# Mutations in a minibinder against a DUF1566 domain-containing protein

The target is a DUF1566 domain-containing protein from Moraxellaceae.

Target sequence: MIRHTMWILAAITFSSAAHAQNCPKTSRIAPDSRYELQNDGAEILDKKTKLIWQRCSLGQVWDGGSCTGTATHYAWQQAIEAAKISTGGWSLPDAHELRSLLERSCNNPSINATIFPNTPSTGFWSSTSAKNNNSHAWNVYFSYGNGYYDSKNDRYSVRLVRRQKK

Starting binder: MKKPHEYWMEELNKFLAQYPLNPKTEEELKKYFDELFDEFLKNLPEELKKIPLSPEELAQFKEPMYENMKEKWKEAQ

Backbone model:
Amino acid sequence: MIRHTMWILAAITFSSAAHAQNCPKTSRIAPDSRYELQNDGAEILDKKTKLIWQRCSLGQVWDGGSCTGTATHYAWQQAIEAAKISTGGWSLPDAHELRSLLERSCNNPSINATIFPNTPSTGFWSSTSAKNNNSHAWNVYFSYGNGYYDSKNDRYSVRLVRRQKK
Amino acid sequence: MKKPHEYWMEELNKFLAQYPLNPKTEEELKKYFDELFDEFLKNLPEELKKIPLSPEELAQFKEPMYENMKEKWKEAQ
């Protein structure tokens, strides 16, 4: 007697409940063409600023296609130290450098998410201390691209930068 | 989860989005921002009346909001 095995192809739909980036404006200040991939896509040259960025937020891992894992949150002094122990000349960006990553046509996150995939829609530390308040430093919220002086005891994400000397 | 200044930033951003960034000089920009900020306070959204900022907190809030507008203005030059 012939045994019939019926194969049921289950379509697995991966519906991500992740918050989708919103880009209500079409005019881009940080389009894909502004950036060049380096180091097998793990590093990004910004052709406008000549800065080189780690593609992933610190704590994530570049897997060749995306930034995987959860970004680590640092108190400000821990962010400074994490940059210092990184090999390859990496630094915590100052406020001006960090703002230069913003894609103002988008929010949640306010960055080119093709170039910087899985960027948290949270605050990112800069190295810039508040002028008259040493307990605070400039933080850029990549949710909507606003900066604010936050307590150095608060914990935020980090993206490292490398500067090219001429 | 959000701090009070985060809710205030959201509502101020919505308000400011109604207005062009046309000033020609930084001095004009500061005057423009001060006028818009005063108008925002006069017509404070109901949501923010429930999470007031102290006078000290409001001064600390206003300064970085001007810095945010100035950076947007520089980008448009």
């Amino acid at each position: 007697m012939i045994r019939h095995t019926m194969w049921i192809l289950a379509a697995i739909t991966f519906s991500s409940a992740a918050h989708a980036q919103n880009c209500p404006k079409t005019s881009r200040i940080a389009p894909d063409s502004r950036y060049e991939l380096q180091n097998d896509g793990a590093e990004i040259l910004d052709k406008k600023t000549k800065l080189i960025w780690q593609r992933c937020s610190l704590g994530q891992v570049w897997d060749g296609g995306s930034c995987t894992g959860t970004a680590t949150h640092y108190a400000w002094q821990q962010a400074i130290e994490a940059a210092k122990i990184s090999t390859g000349g990496w630094s915590l960006p100052d406020a001006h450098e960090l703002r230069s990553l913003l894609e103002r046509s988008c929010n949640n996150p306010s960055i080119n998410a093709t170039i910087f995939p899985n960027t948290p829609s949270t605050g990112f530390w800069s190295s810039t201390s508040a002028k008259n308040n040493n307990s605070h430093a400039w933080n850029v919220y990549f949710s909507y691209g606003n900066g604010y002086y936050d307590s150095k005891n608060d914990r935020y994400s980090v993206r490292l930068v490398r500067r090219q000397k001429k | 989860m959000k701090k009070p200044h985060e809710y205030w930033m959201e509502e101020l951003n919505k308000f400011l989005a109604q207005y062009p960034l046309n000033p020609k000089t930084e001095e004009e920009l500061k005057k423009y921002f001060d006028e818009l900020f005063d108008e925002f306070l006069k017509n404070l959204p109901e949501e923010l009346k429930k999470i007031p900022l102290s006078p000290e907190e409001l001064a600390q809030f206003k300064e970085p909001m001007y810095e945010n507008m100035k950076e947007k203005w520089k980008e448009a030059q």

All structures are computed, and every effect on binding is predicted rather than measured.

## Q60R and P64S

In binder helix 4, Q60 grazes target Y148, while P64 rests against target W138 and Y148. The Q60R/P64S variant scores far above the starting design and becomes the baseline.

R60 lies against target H136 and Y149, hydrogen-bonds to Y148 and the Y149 backbone, and forms a salt bridge with D150. S64 keeps proline's contacts, and binder E63 now engages target Y149. Arginine's reach and charge plausibly help, as may removing a helical proline, but neither mutation is tested alone.

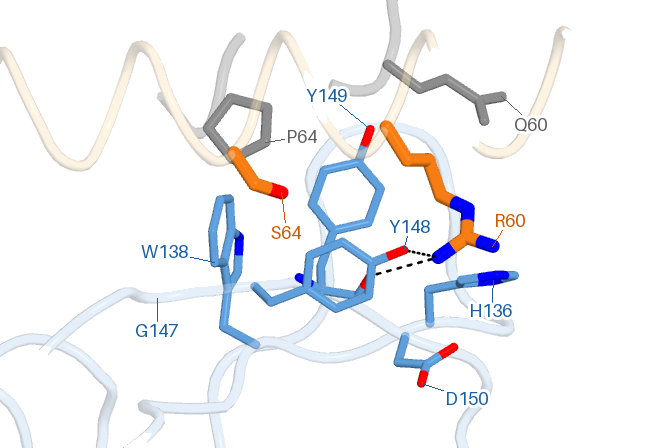
Q60R and P64S near target H136, W138, Y148, Y149 and D150, with old side chains gray, new ones orange and target residues blue. In every panel, a dashed line is a polar contact in that particular model; the text goes by what most predictions agree on, which may be fewer bonds.

## E6Q and E75A

Binder E6, in helix 1, touches target Y141, and E75, in helix 4, forms a salt bridge with target R104. Together, E6Q and E75A are predicted to impair binding severely and are dropped.

Q6 still touches Y141, but A75 has no stable contact, and binder E71 loses its salt bridge to target R99. Lost charge pairing may contribute, although the pair does not show that either bridge is required.

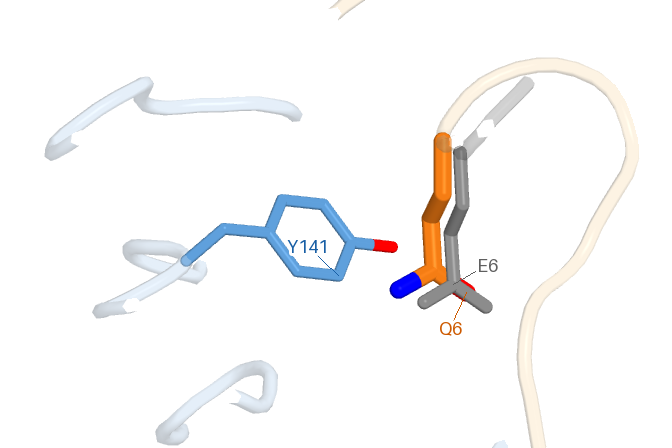
E6Q beside target Y141.

## E6K and E75K

E6K and E75K reverse the charges of the same glutamates, next to target Y141 and R104. By the model, this variant is far less likely to bind, so the baseline stands.

The binder cannot be placed reliably on the target, leaving no new contacts to interpret. The large shift toward positive charge is one possible cause.

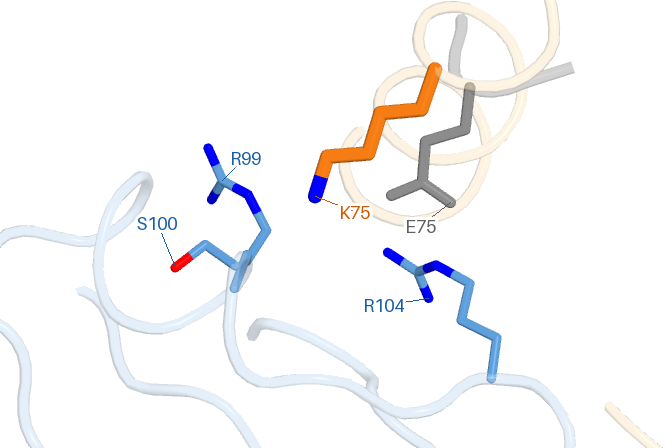
E75K laid onto the baseline's pose, near target R99, S100 and R104.

## K72E

Binder K72, in helix 4, lies against target R104 although both are positive. K72E scores about level with the baseline and is not kept.

E72 touches R104 without forming a salt bridge, and binder E71 loses its bridge to target R99. Relief of repulsion may offset that loss, or both may matter little.

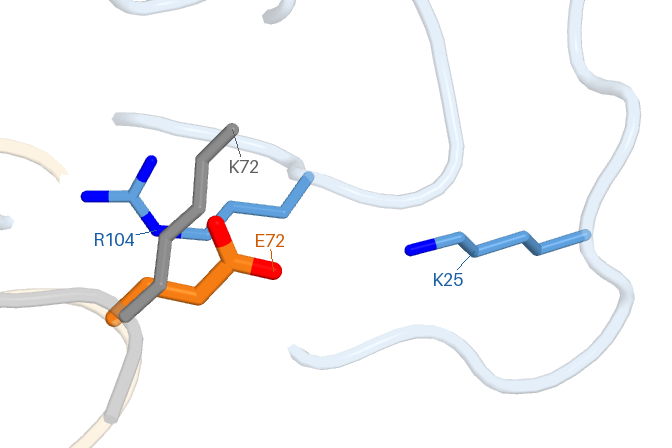
K72E near target K25 and R104.

## E63K and N68D

In helix 4, binder E63 hydrogen-bonds to target Y149, while N68 contacts target N146 and bonds to the G147 backbone. The E63K/N68D variant scores below the baseline and is discarded.

D68 keeps the backbone bond and adds a salt bridge with target R99 and a hydrogen bond to N146. However, K63 leaves Y149, binder R60 loses its H136 contact and Y148 hydrogen bond, and binder K3 loses its bridge to target D150. These losses apparently outweigh the gains.

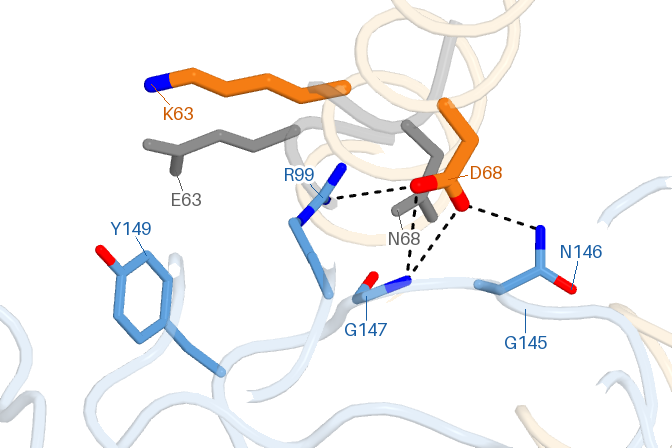
E63K and N68D with target R99, N146, G147 and Y149.

## L12Y

L12Y replaces a leucine in binder helix 1 that has no lasting contact with the target. The mutation is predicted to improve binding and joins Q60R and P64S in the baseline.

Y12 makes no lasting contact either, so the interface contacts do not explain the gain. An effect on the binder's own packing is conceivable.

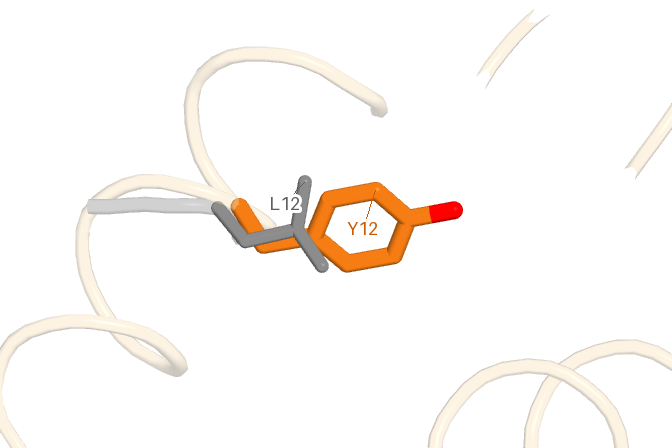
L12Y, with no target residue near enough to be drawn.

## K72E on the L12Y background

K72E is applied to the updated baseline, where binder K72 still adjoins target R104. Predicted binding is essentially unchanged, and lysine stays.

E72 again touches R104, and binder E71 again loses its bridge to target R99, which now hydrogen-bonds to binder N68. The sign of the charge at position 72 seems to have little net effect.

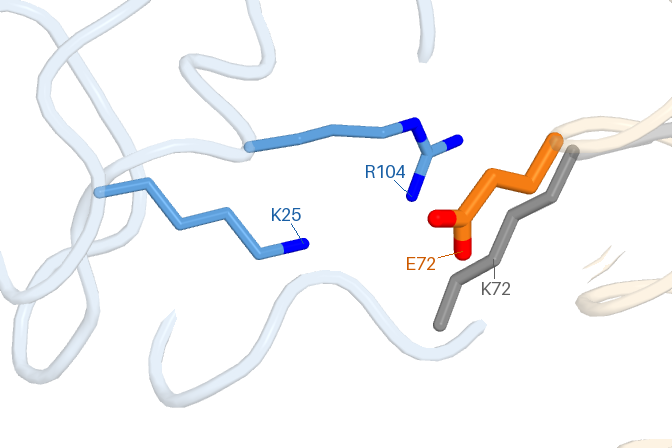
K72E alongside target K25 and R104.

## E63D and E75R

E63D shortens the binder side chain that bonds to target Y149, and E75R reverses the charge paired with target R104. The variant is about as likely to bind as the baseline, by the model, and is not adopted.

D63 preserves the Y149 contacts. R75 rests against R104 despite their like charges, while binder K72 loses touch with it. Arginines can stack, which may compensate; in this combination, at least, the salt bridge is dispensable.

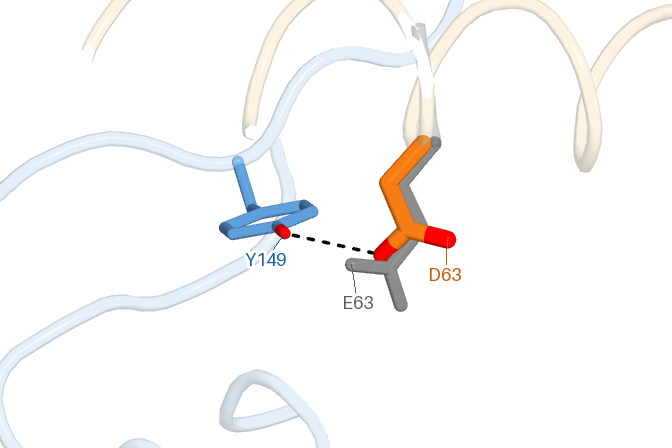
E63D beside target Y149.

## H5R

Binder H5, in helix 1, nestles against target Y141 and Y148 and hydrogen-bonds to Y141. H5R is predicted to impair binding, so histidine remains.

R5 keeps Y148, forms salt bridges with target D150 and D154 and hydrogen-bonds to Y156, but leaves Y141. Binder K3 also loses its bridge to D150, and R60 its bond to Y148. Arginine seems to give up a useful Y141 interaction while competing for an acidic patch that is already served.

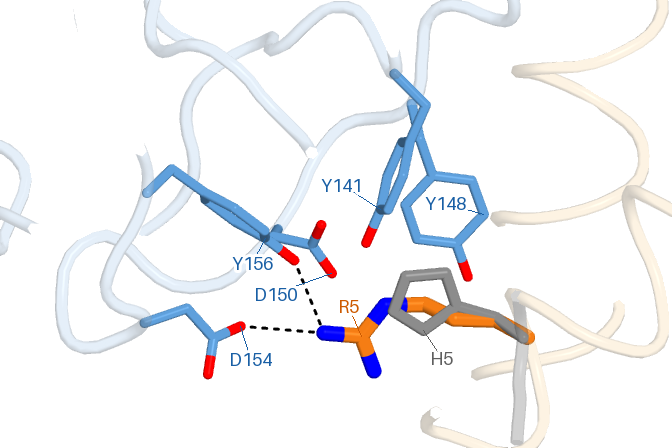
H5R among target Y141, Y148, D150, D154 and Y156.

## E6K

E6K alone reverses the charge of the binder glutamate touching target Y141. It scores below the baseline and is set aside.

K6 still touches Y141, but binder K3 loses its salt bridges with target D150 and D154. The nearby glutamate may help position K3. The earlier E6K/E75K pair falls further, suggesting an added cost from E75K, although the baselines differ.

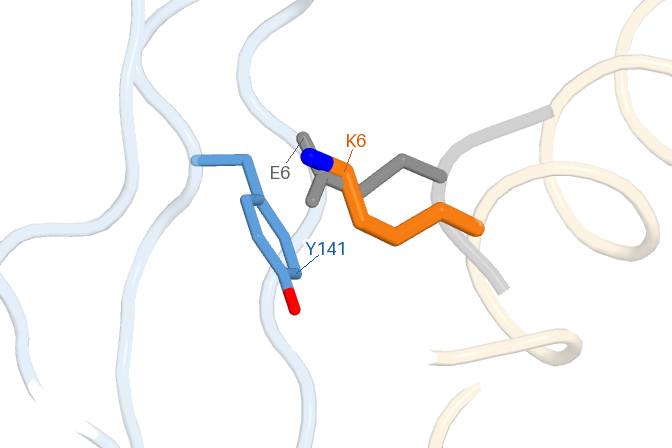
E6K beside target Y141.

## F61M and E75D

In helix 4, binder F61 only brushes target Y148, and E75 pairs with target R104. With F61M and E75D, the model finds binding less likely, and neither is retained.

M61 remains marginal and D75 keeps the salt bridge, while binder E71 loses its bridge to target R99. K72E tolerates that same loss, so the contacts give no clear explanation.

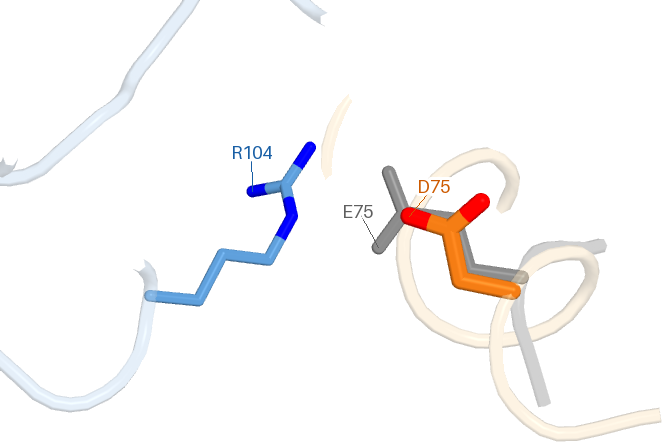
E75D beside target R104.

## N13T and R60H

Binder N13, in helix 1, hydrogen-bonds to target N146, while R60 spans target H136 and Y148 through D150. The N13T/R60H variant scores below the baseline, which is kept.

T13 preserves the N146 bond and adds contact with target Y144. H60 touches Y148 and holds the Y149 backbone, but lacks the H136 contact, Y148 hydrogen bond and D150 bridge. Binder K3 also parts from D150. The shorter, mostly neutral histidine is the likelier cause, though it is not isolated.

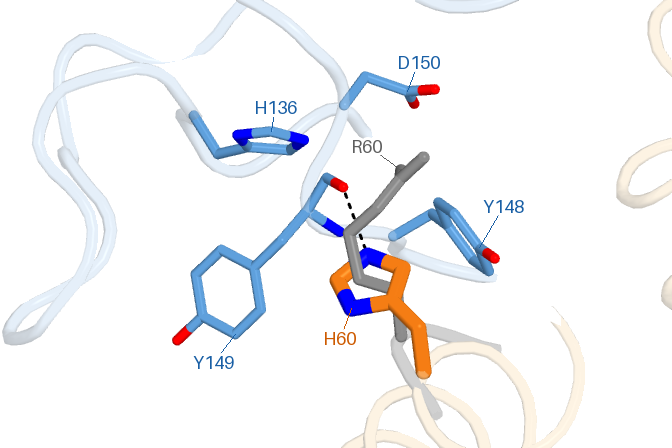
R60H with target H136, Y148, Y149 and D150.

## H5F

H5F puts a nonpolar ring in place of the binder histidine that touches target Y148 and bonds to Y141. The variant is less likely to bind, by the model, and is dropped.

F5 lies against both tyrosines but cannot make the hydrogen bond. Since H5R loses that bond too, histidine's combination of ring and polar nitrogen probably matters here.

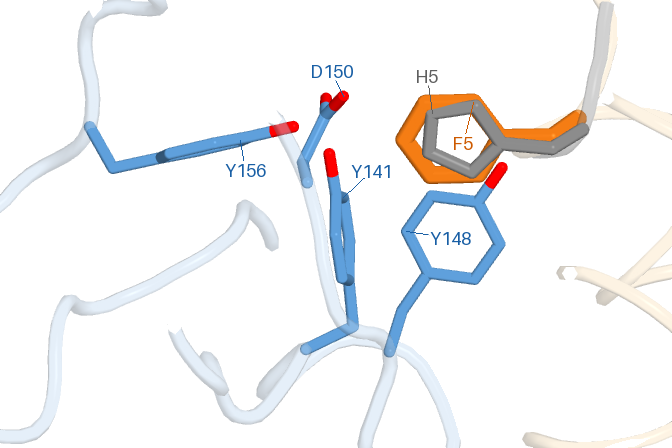
H5F near target Y141, Y148, D150 and Y156.

## N13Q and N68S

N13Q lengthens the binder side chain bonded to target N146, and N68S shortens the one bonded to the target's G147 backbone. The pair scores on a par with the baseline and is not carried forward.

Both hydrogen bonds survive, and Q13 also leans on target Y144 and N146. These positions may tolerate size changes when their polar contacts persist.

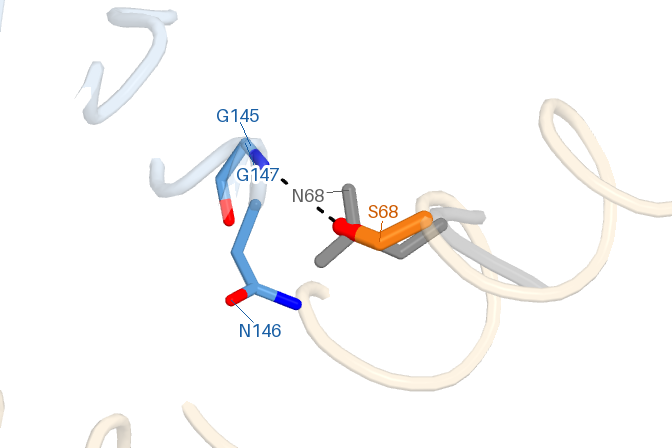
N68S beside target G145, N146 and G147.

## K3R

Binder K3, in the N-terminal loop, forms salt bridges with target D150 and D154. K3R leaves predicted binding about the same, and the baseline is unchanged.

R3 maintains both bridges and adds a hydrogen bond to target Y156. Positive charge appears sufficient, with no evident benefit from the extra bond.

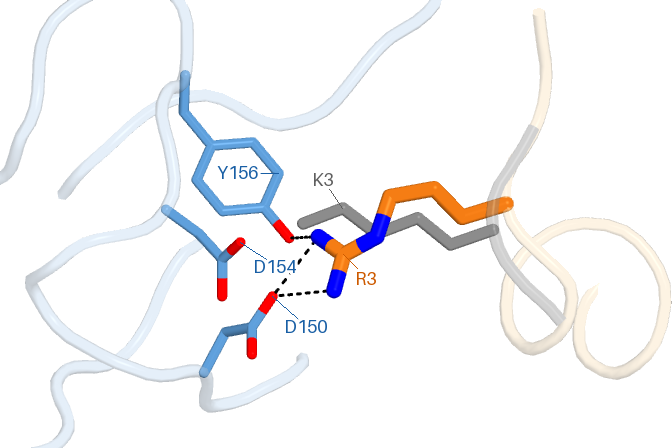
K3R with target D150, D154 and Y156.

## The design with L12Y, Q60R and P64S

The best design overall carries L12Y, Q60R and P64S. It scores far above the start, and its interface is modelled with confidence.

Final binder: MKKPHEYWMEEYNKFLAQYPLNPKTEEELKKYFDELFDEFLKNLPEELKKIPLSPEELARFKESMYENMKEKWKEAQ

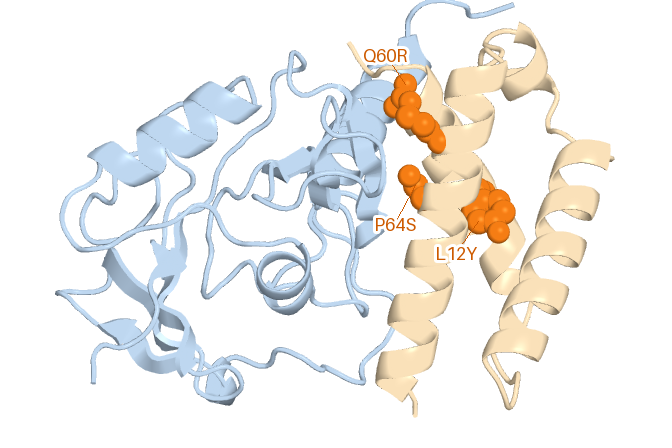
The final complex, with the target pale blue, the binder pale orange and the L12Y, Q60R and P64S side chains as orange spheres.

The predictions favor a binder whose helices 1 and 4 cover the target's aromatic strand residues W138, Y141, Y148 and Y149 and offer hydrogen bonds to the tyrosines. On the binder, this means arginine at 60 together with serine at 64, histidine at 5, and lysine or arginine at 3 to meet target D150 and D154. An acidic residue at binder position 63 and neutral hydrogen-bonding side chains at 13 and 68 also suit the site, judging from paired mutations. Tyrosine is favored over leucine at 12 without a steady target contact.

Binder position 72 accepts either charge. Position 75 is unresolved: glutamate serves, arginine is tolerated alongside E63D, and alanine, lysine and aspartate appear only in pairs that score lower. The predictions argue against lysine at 6, arginine or phenylalanine at 5, and new salt bridges gained at the expense of the network that binder K3 and R60 form around target D150.